The target is an endonuclease NucS domain-containing protein from Bacillales.

Target sequence: MYNVSSGKAVKIEATTFSEINYKESDIEELLRKNIDMICDEEESMLIVGRQVRNAQHGISDLTAVDNKGNIVLIEIKRDRKDIESRKEAFEFQAIRYAAGYATIEDPEDLVNKIYAPYIERYRGEFESGFLTSVELGNRKLMEFLKTNGAESNFNQSQEIILVASDFDEQTLSAVAWLNSYTVNISCYKMIPYKIKDEVYI

Starting minibinder sequence: GRGREFLDEDGWTIEELREFKAQYQELFDIFEKLEARGYKNAEAYLRALRPLFPKFMRRYERALEEDRRQREEERRQ

Predicted complex (target, then binder):
Amino acid sequence: MYNVSSGKAVKIEATTFSEINYKESDIEELLRKNIDMICDEEESMLIVGRQVRNAQHGISDLTAVDNKGNIVLIEIKRDRKDIESRKEAFEFQAIRYAAGYATIEDPEDLVNKIYAPYIERYRGEFESGFLTSVELGNRKLMEFLKTNGAESNFNQSQEIILVASDFDEQTLSAVAWLNSYTVNISCYKMIPYKIKDEVYI
Amino acid sequence: GRGREFLDEDGWTIEELREFKAQYQELFDIFEKLEARGYKNAEAYLRALRPLFPKFMRRYERALEEDRRQREEERRQ
């Protein structure tokens, strides 16, 4: 692939996260701070959790609420090799993670269980003031839902987003199969590129 | 020496398969309860689980049979 600007072509070379020494935790942090990278122009998401343990003994890499009021589970794998090592349990794992979030009854329940602990862990990223993490979480989540007209649709559906630099055919077939059953799951490729020793994602 | 732990064709132990069986049953319970409460997407999850469970049970039953054969051959030696 080449970038062409000002009449000059510069080679853009795809690489892998492994080759640039990115761990899954680095990709996780990148997405946590820049979630719009994986949002379509009509989508927005509020990150409400990181490394959230659910009742099914799984750990969700990132948890978000989208502008439709869905709880979004974001699973990050560094590269195709990491994805292939888990393929036999993929459909089951996706459904299991959704089950843990499907039981959340209302926005206050999400704040108490997930968002307030997240705010407490990252309190320096939030506006200072006298609000507790629970109070601040309730305010921010309800403002997000209200701004997007999603209050009445809270957690009526769950979405799973897989993020990786590549996906094998078995994974893509499983995703297609799950979507044919209206289990909402998406694959997002995040491909780091190299331009003159600089890395772009 | 030390007894060999059976691994199925995908590298799973009998205990891992047993744990998955229990997890399948728990998921059916969760989504059936959610469906009873009126959660509309629970039906989608249940429909997706229905074909997955028989496929898993065939794998589990094959693994049990193969483990039994392996243990029987070890006793003869």
């Amino acid at each position: 692939m080449y970038n062409v600007s000002s009449g000059k072509a510069v080679k853009i070379e795809a690489t892998t996260f492994s080759e640039i020494n990115y761990k899954e935790s680095d990709i996780e942090e990148l997405l946590r701070k820049n979630i719009d990278m994986i949002c379509d122009e009509e989508e927005s998401m509020l990150i409400v959790g990181r490394q959230v343990r659910n009742a099914q003994h799984g750990i969700s890499d990132l948890t978000a609420v989208d502008n439709k009021g869905n709880i979004v589970l974001i699973e990050i794998k560094r590269d195709r090799k990491d994805i292939e090592s888990r393929k036999e349990a993929f459909e089951f794992q996706a459904i299991r993670y959704a089950a843990g979030y499907a039981t959340i009854e209302d926005p206050e329940d999400l704040v108490n269980k997930i968002y307030a602990p997240y705010i407490e862990r990252y309190r320096g990223e939030f506006e200072s003031g006298f609000l507790t993490s629970v109070e601040l979480g309730n305010r921010k989540l309800m403002e997000f839902l209200k701004t997007n007209g999603a209050e009445s649709n809270f957690n009526q559906s769950q979405e799973i987003i897989l993020v990786a630099s590549d996906f094998d055919e078995q994974t893509l077939s499983a995703v297609a199969w799950l979507n044919s059953y209206t289990v909402n799951i998406s694959c997002y490729k995040m491909i780091p590129y190299k331009i003159k020793d600089e890395v772009y994602i | 020496g030390r007894g060999r732990e059976f691994l199925d064709e995908d590298g799973w132990t009998i205990e891992e398969l047993r744990e998955f069986k229990a997890q399948y049953q728990e998921l059916f319970d969760i989504f059936e309860k959610l469906e009873a409460r009126g959660y509309k997407n629970a039906e989608a999850y249940l429909r997706a689980l229905r074909p997955l469970f028989p496929k898993f049970m065939r794998r589990y039953e094959r693994a049990l049979e193969e483990d039994r054969r392996q243990r029987e051959e070890e006793r003869r030696q």

All structures and effects described here are computed predictions rather than measurements, so real binding may differ.

## Mutant 1

Problem: What happens on mutating Ala48 to His in the binder's second helix?

Solution: Predicted binding is greatly reduced. Alanine fits against target Trp177 and Tyr181, whereas histidine leaves the binder without a reliable placement, probably because its ring needs too much room.

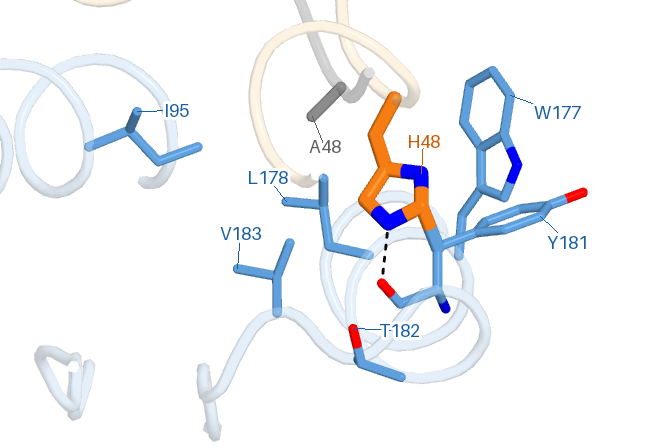
Ala48 to His, with the old side chain gray, the new one orange and target residues, including Trp177 and Tyr181, blue. Throughout, dashed lines are the polar contacts of just the one model drawn; a bond that most other predictions lack is treated as absent in the text.

## Mutant 2

Problem: How does the binder fare with Arg59 to His, farther along that helix?

Solution: It ranks lower. Arg59 has no consistent target partner, so the contacts do not explain why the complex becomes uncertain.

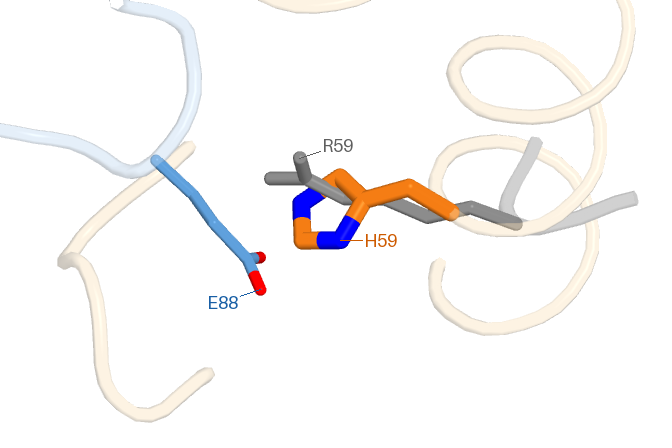
Arg59 to His, with target Glu88.

## Mutant 3

Problem: What does Tyr45 to Asn do in the binder's second helix?

Solution: It is expected to reduce affinity sharply. Tyrosine lies against target Ile95, Ala98 and Val183 and hydrogen bonds to Gln158. No convincing complex forms with asparagine, which is likely too short and polar to cover this patch.

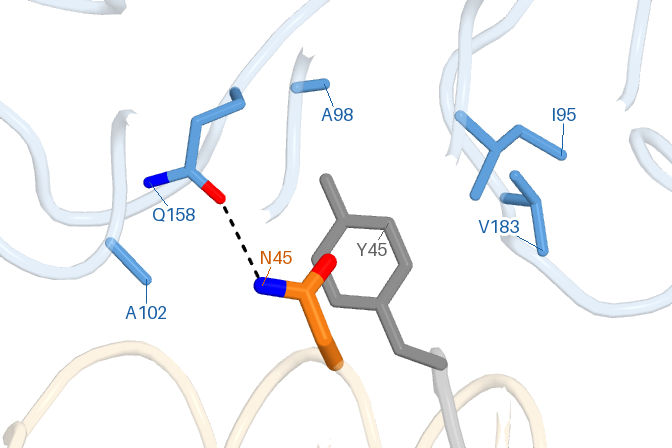
Tyr45 to Asn, with target Ile95, Ala98, Gln158 and Val183.

## Mutant 4

Problem: What follows from Glu26 to Trp in the binder's first helix?

Solution: The mutant is less likely to bind, by the model. Glutamate only grazes target Gln56, and with tryptophan the binder's position is unclear. A bulky ring may suit this polar edge poorly.

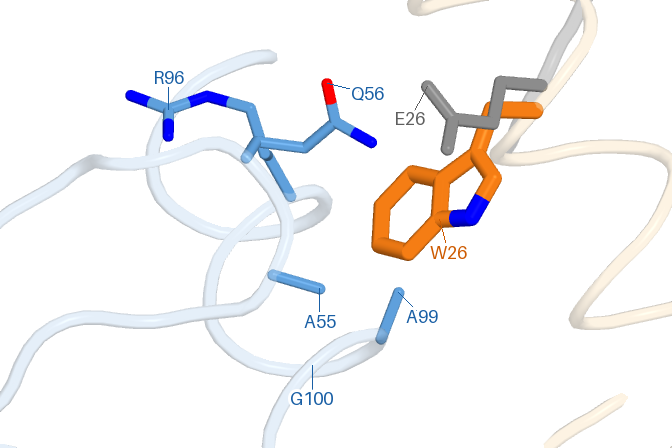
Glu26 to Trp, with target Gln56 and Arg96.

## Mutant 5

Problem: Does Leu52 to Ala, in the binder's second helix, change the ranking?

Solution: Yes, the mutant ranks lower. Leucine rests on target Glu91 and Trp177. Alanine presumably cannot fill that space, and the modelled complex becomes unreliable.

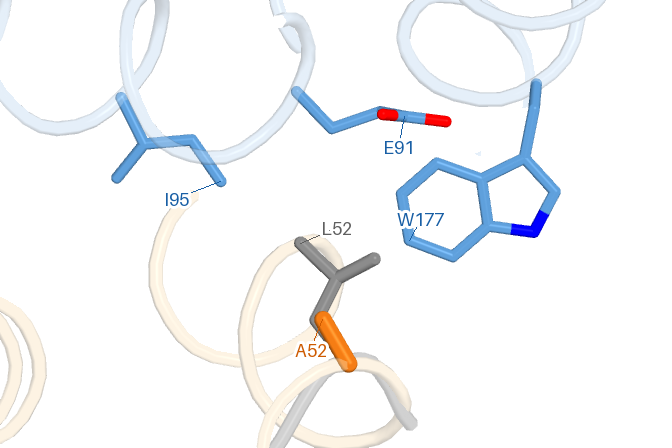
Leu52 to Ala, overlaid on the parent's pose, with target Glu91, Ile95 and Trp177.

## Mutant 6

Problem: What is the effect of Phe20 to Arg in the binder's first helix?

Solution: Predicted binding is improved. Like phenylalanine, arginine packs against target Phe92, but it adds a salt bridge to target Glu88. This may outweigh the contacts lost between binder Leu27, Asn41 and Ala44 and target Ile95, Gln156 and Thr182, respectively. The mutant becomes the parent sequence.

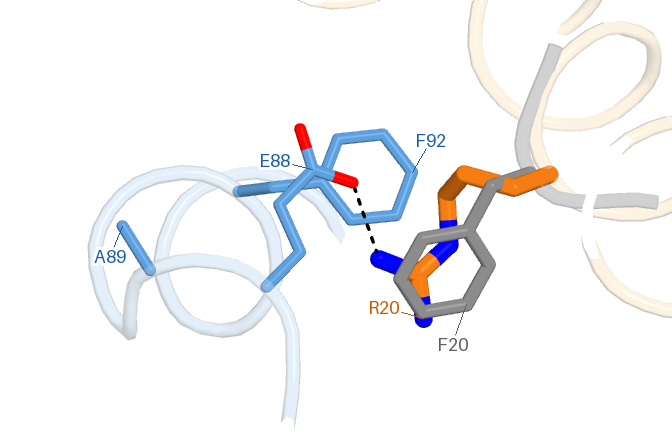
Phe20 to Arg, with target Glu88, Ala89 and Phe92.

## Mutant 7

Problem: How does Phe56 to Asn, in the binder's second helix, compare with this parent sequence?

Solution: It ranks lower. Neither residue steadily touches the target, suggesting an indirect effect. Binder Leu27 regains target Ile95, and the binder's Ala48 backbone hydrogen bonds to target Trp177. However, the Arg20 salt bridge disappears, and binder Trp12 and Tyr45 lose target Lys87 and Ala98, respectively.

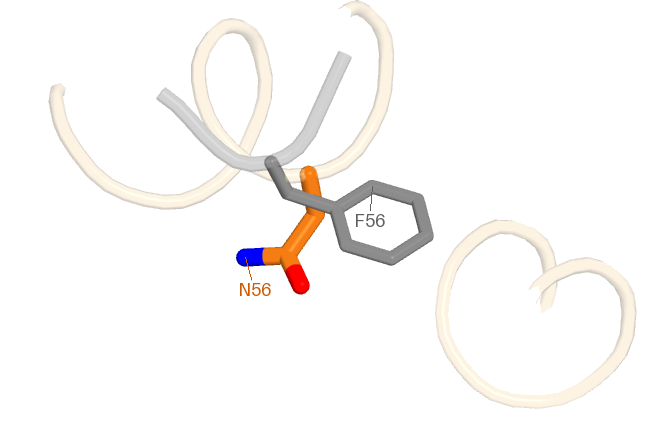
Phe56 to Asn, with the parent overlaid on the mutant's pose and no target residue near enough to draw.

## Mutant 8

Problem: What does Glu26 to Ala do in the binder's first helix?

Solution: It is expected to reduce affinity. In the current parent sequence, glutamate leans on target Gln56, which alanine scarcely reaches. Binder Ile30 picks up Gln56, but binder Tyr45 loses target Ile95. Side-chain reach may matter here.

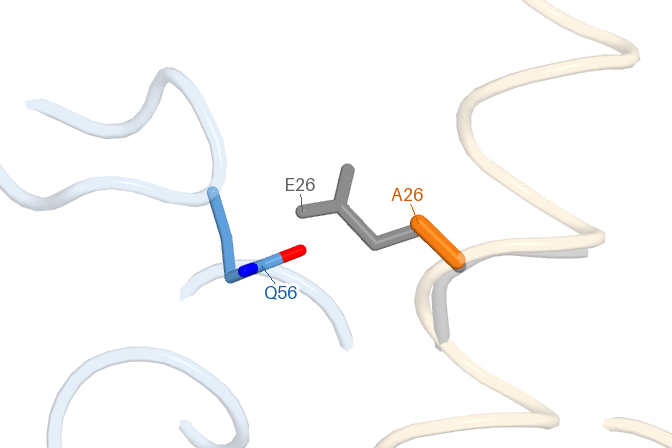
Glu26 to Ala, with target Gln56.

## Mutant 9

Problem: What about Glu26 to His at the same binder position?

Solution: Predicted binding is essentially unchanged. Histidine keeps the packing against target Gln56 and adds a hydrogen bond to it, which may merely replace one with water. The parent sequence retains Glu26.

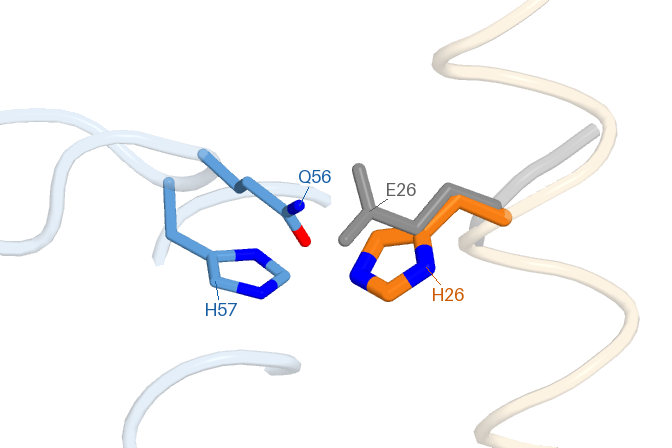
Glu26 to His, with target Gln56 and His57.

## Mutant 10

Problem: How does the binder respond to Phe31 to Lys in its first helix?

Solution: It ranks far lower. Phenylalanine covers target Ile95 and Ala99, while lysine yields no trustworthy arrangement. Burying a charge against these nonpolar residues is probably costly.

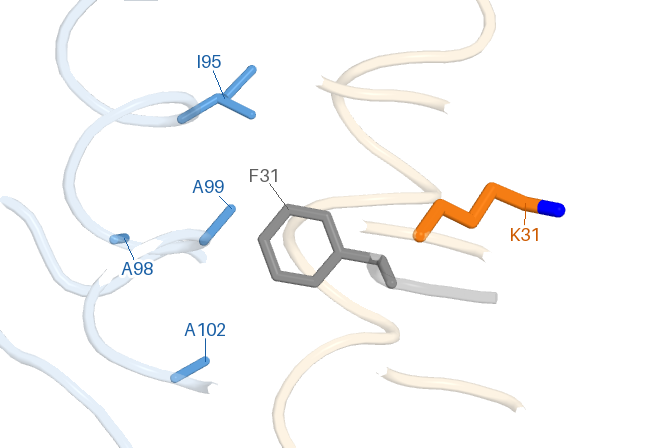
Phe31 to Lys, with target Ile95, Ala98, Ala99 and Ala102.

## Mutant 11

Problem: What happens with the neighboring binder mutation, Ile30 to Gln?

Solution: By the model, this mutant is much less likely to bind. Isoleucine only brushes target Ala99 and Thr103, yet glutamine leaves the docking uncertain. Such light contacts do not explain so large an effect.

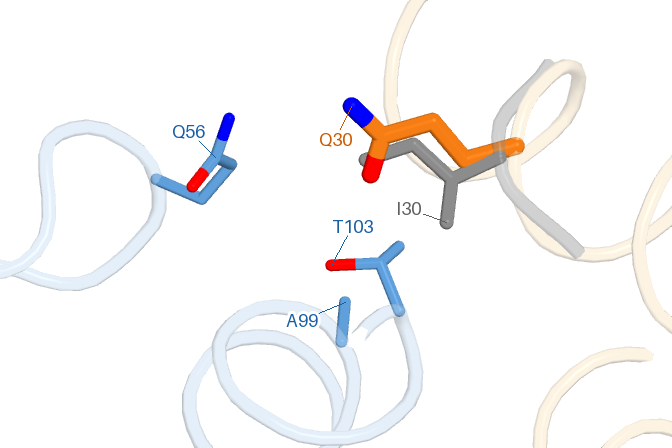
Ile30 to Gln, overlaid on the parent's pose, with target Gln56, Ala99 and Thr103.

## Mutant 12

Problem: What is expected from Gln23 to Tyr in the binder's first helix?

Solution: Predicted binding is strongly reduced. Glutamine sits against target Phe92. With tyrosine the binder has no dependable placement, perhaps because the rigid ring crowds this site.

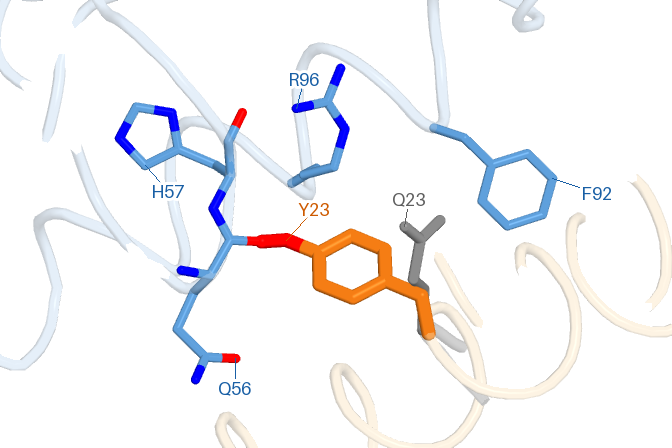
Gln23 to Tyr, with target Gln56, His57, Phe92 and Arg96.

## Mutant 13

Problem: How do Tyr24 to Ser and Leu52 to Ile, in the binder's first and second helices, fare together?

Solution: The pair ranks far lower. Tyrosine normally meets target Phe92, and leucine meets target Glu91 and Trp177, but the mutant gives no credible complex. Packing may suffer at both sites, and this result alone cannot divide the blame.

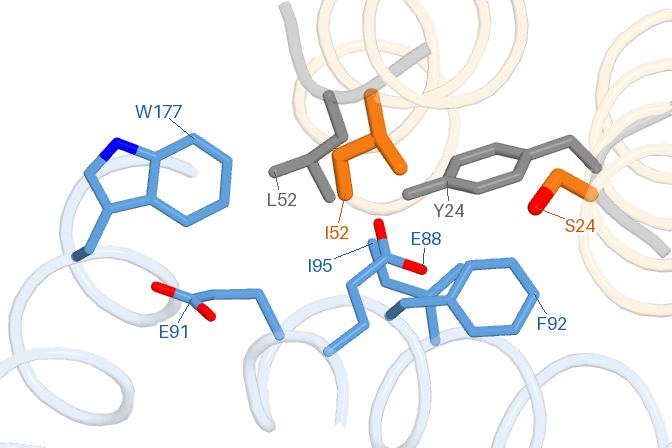
Tyr24 to Ser and Leu52 to Ile, overlaid on the parent's pose, with target Glu91, Phe92 and Trp177.

## Mutant 14

Problem: What does the binder mutation Leu52 to Ile do alone?

Solution: It is expected to reduce affinity. Isoleucine keeps target Trp177 but loses Glu91, so, as with alanine, leucine's shape seems to be missed. The steeper drop for the pair suggests that Tyr24 to Ser also does harm.

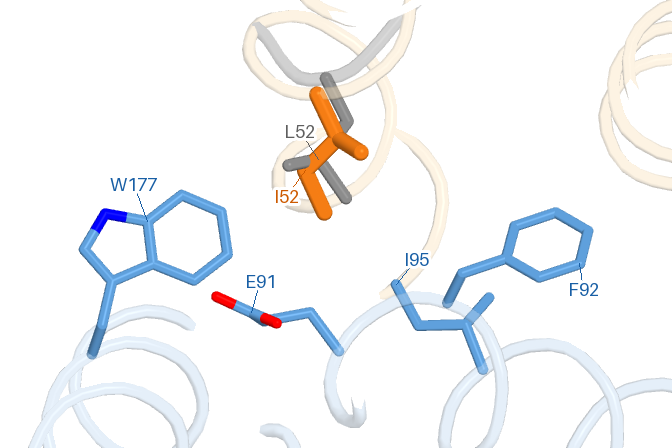
Leu52 to Ile, with target Glu91, Phe92, Ile95 and Trp177.

## Mutant 15

Problem: What follows from Ala44 to Ile in the binder's second helix?

Solution: The mutation is expected to enhance affinity. Alanine merely skims target Tyr181, Thr182 and Val183, whereas isoleucine settles against Val183, plausibly filling spare nonpolar space. Binder Pro51 also gains target Tyr181. Ile44 joins Arg20 in the parent sequence.

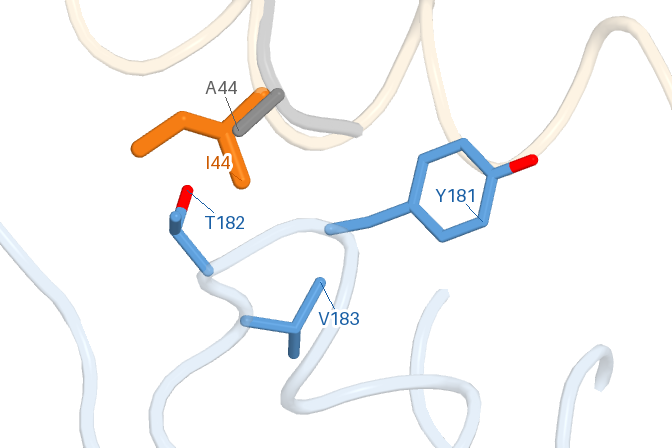
Ala44 to Ile, with target Tyr181, Thr182 and Val183.

## Mutant 16

Problem: What results from combining Phe31 to Ile and Asn41 to Gln, in the binder's first and second helices?

Solution: The mutant ranks higher and becomes the parent sequence. Isoleucine gives up phenylalanine's contacts with target Ile95 and Ala99, while the longer glutamine packs against target Ser157, which asparagine hardly reaches. Binder Gln23, Ile30 and Arg37 gain target Arg96, Gln56 and Glu105, respectively, although binder Arg20 loses its salt bridge and Arg47 loses target Tyr181. Neither mutation is tested alone, so neither can take the credit.

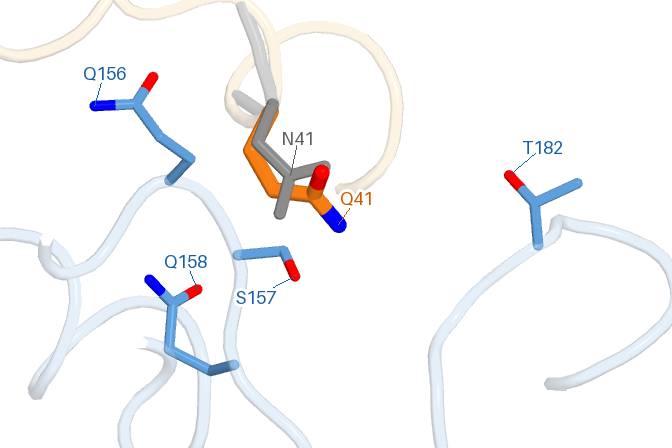
Asn41 to Gln, with target Gln156, Ser157, Gln158 and Thr182.

## What the predictions favor

The best design carries Phe20 to Arg, Phe31 to Ile, Asn41 to Gln and Ala44 to Ile. It ranks far higher than the start, and its interface is predicted with confidence.

Final sequence: GRGREFLDEDGWTIEELRERKAQYQELFDIIEKLEARGYKQAEIYLRALRPLFPKFMRRYERALEEDRRQREEERRQ

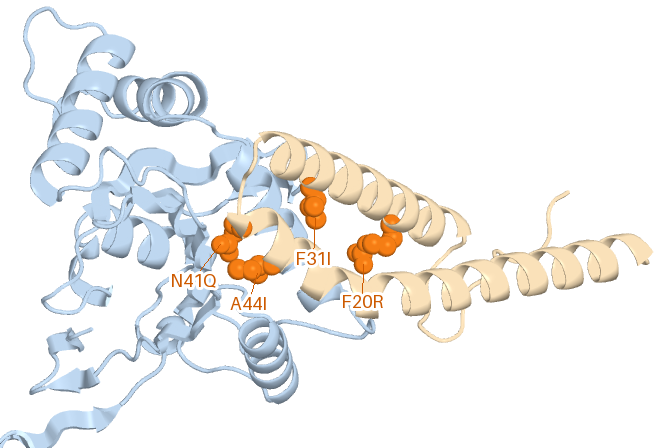
The final complex, with the target pale blue, the binder pale orange and side chains that differ from the start as orange spheres.

The predictions favor close packing over the target's hydrophobic surface. In the binder's first helix, Arg20, Gln23, Tyr24 and Leu27 surround target Phe92. Arginine is preferred to phenylalanine at position 20, although its salt bridge does not persist. In the second helix, the preferences are a hydrogen-bonding aromatic at 45 for target Ile95 and Gln158, a small residue at 48 and leucine at 52 against target Trp177, and a hydrophobe larger than alanine at 44 beside target Val183.

At the polar edges, the predictions accept glutamate or histidine at binder position 26, and favor Gln41 when paired with Ile31. They argue against lysine at 31, glutamine at 30, tyrosine at 23, extra bulk at 48, and smaller side chains at 45, 52 and probably 24. They also favor keeping binder Phe56 and Arg59, a reminder that a residue without steady target contacts is not necessarily free to change.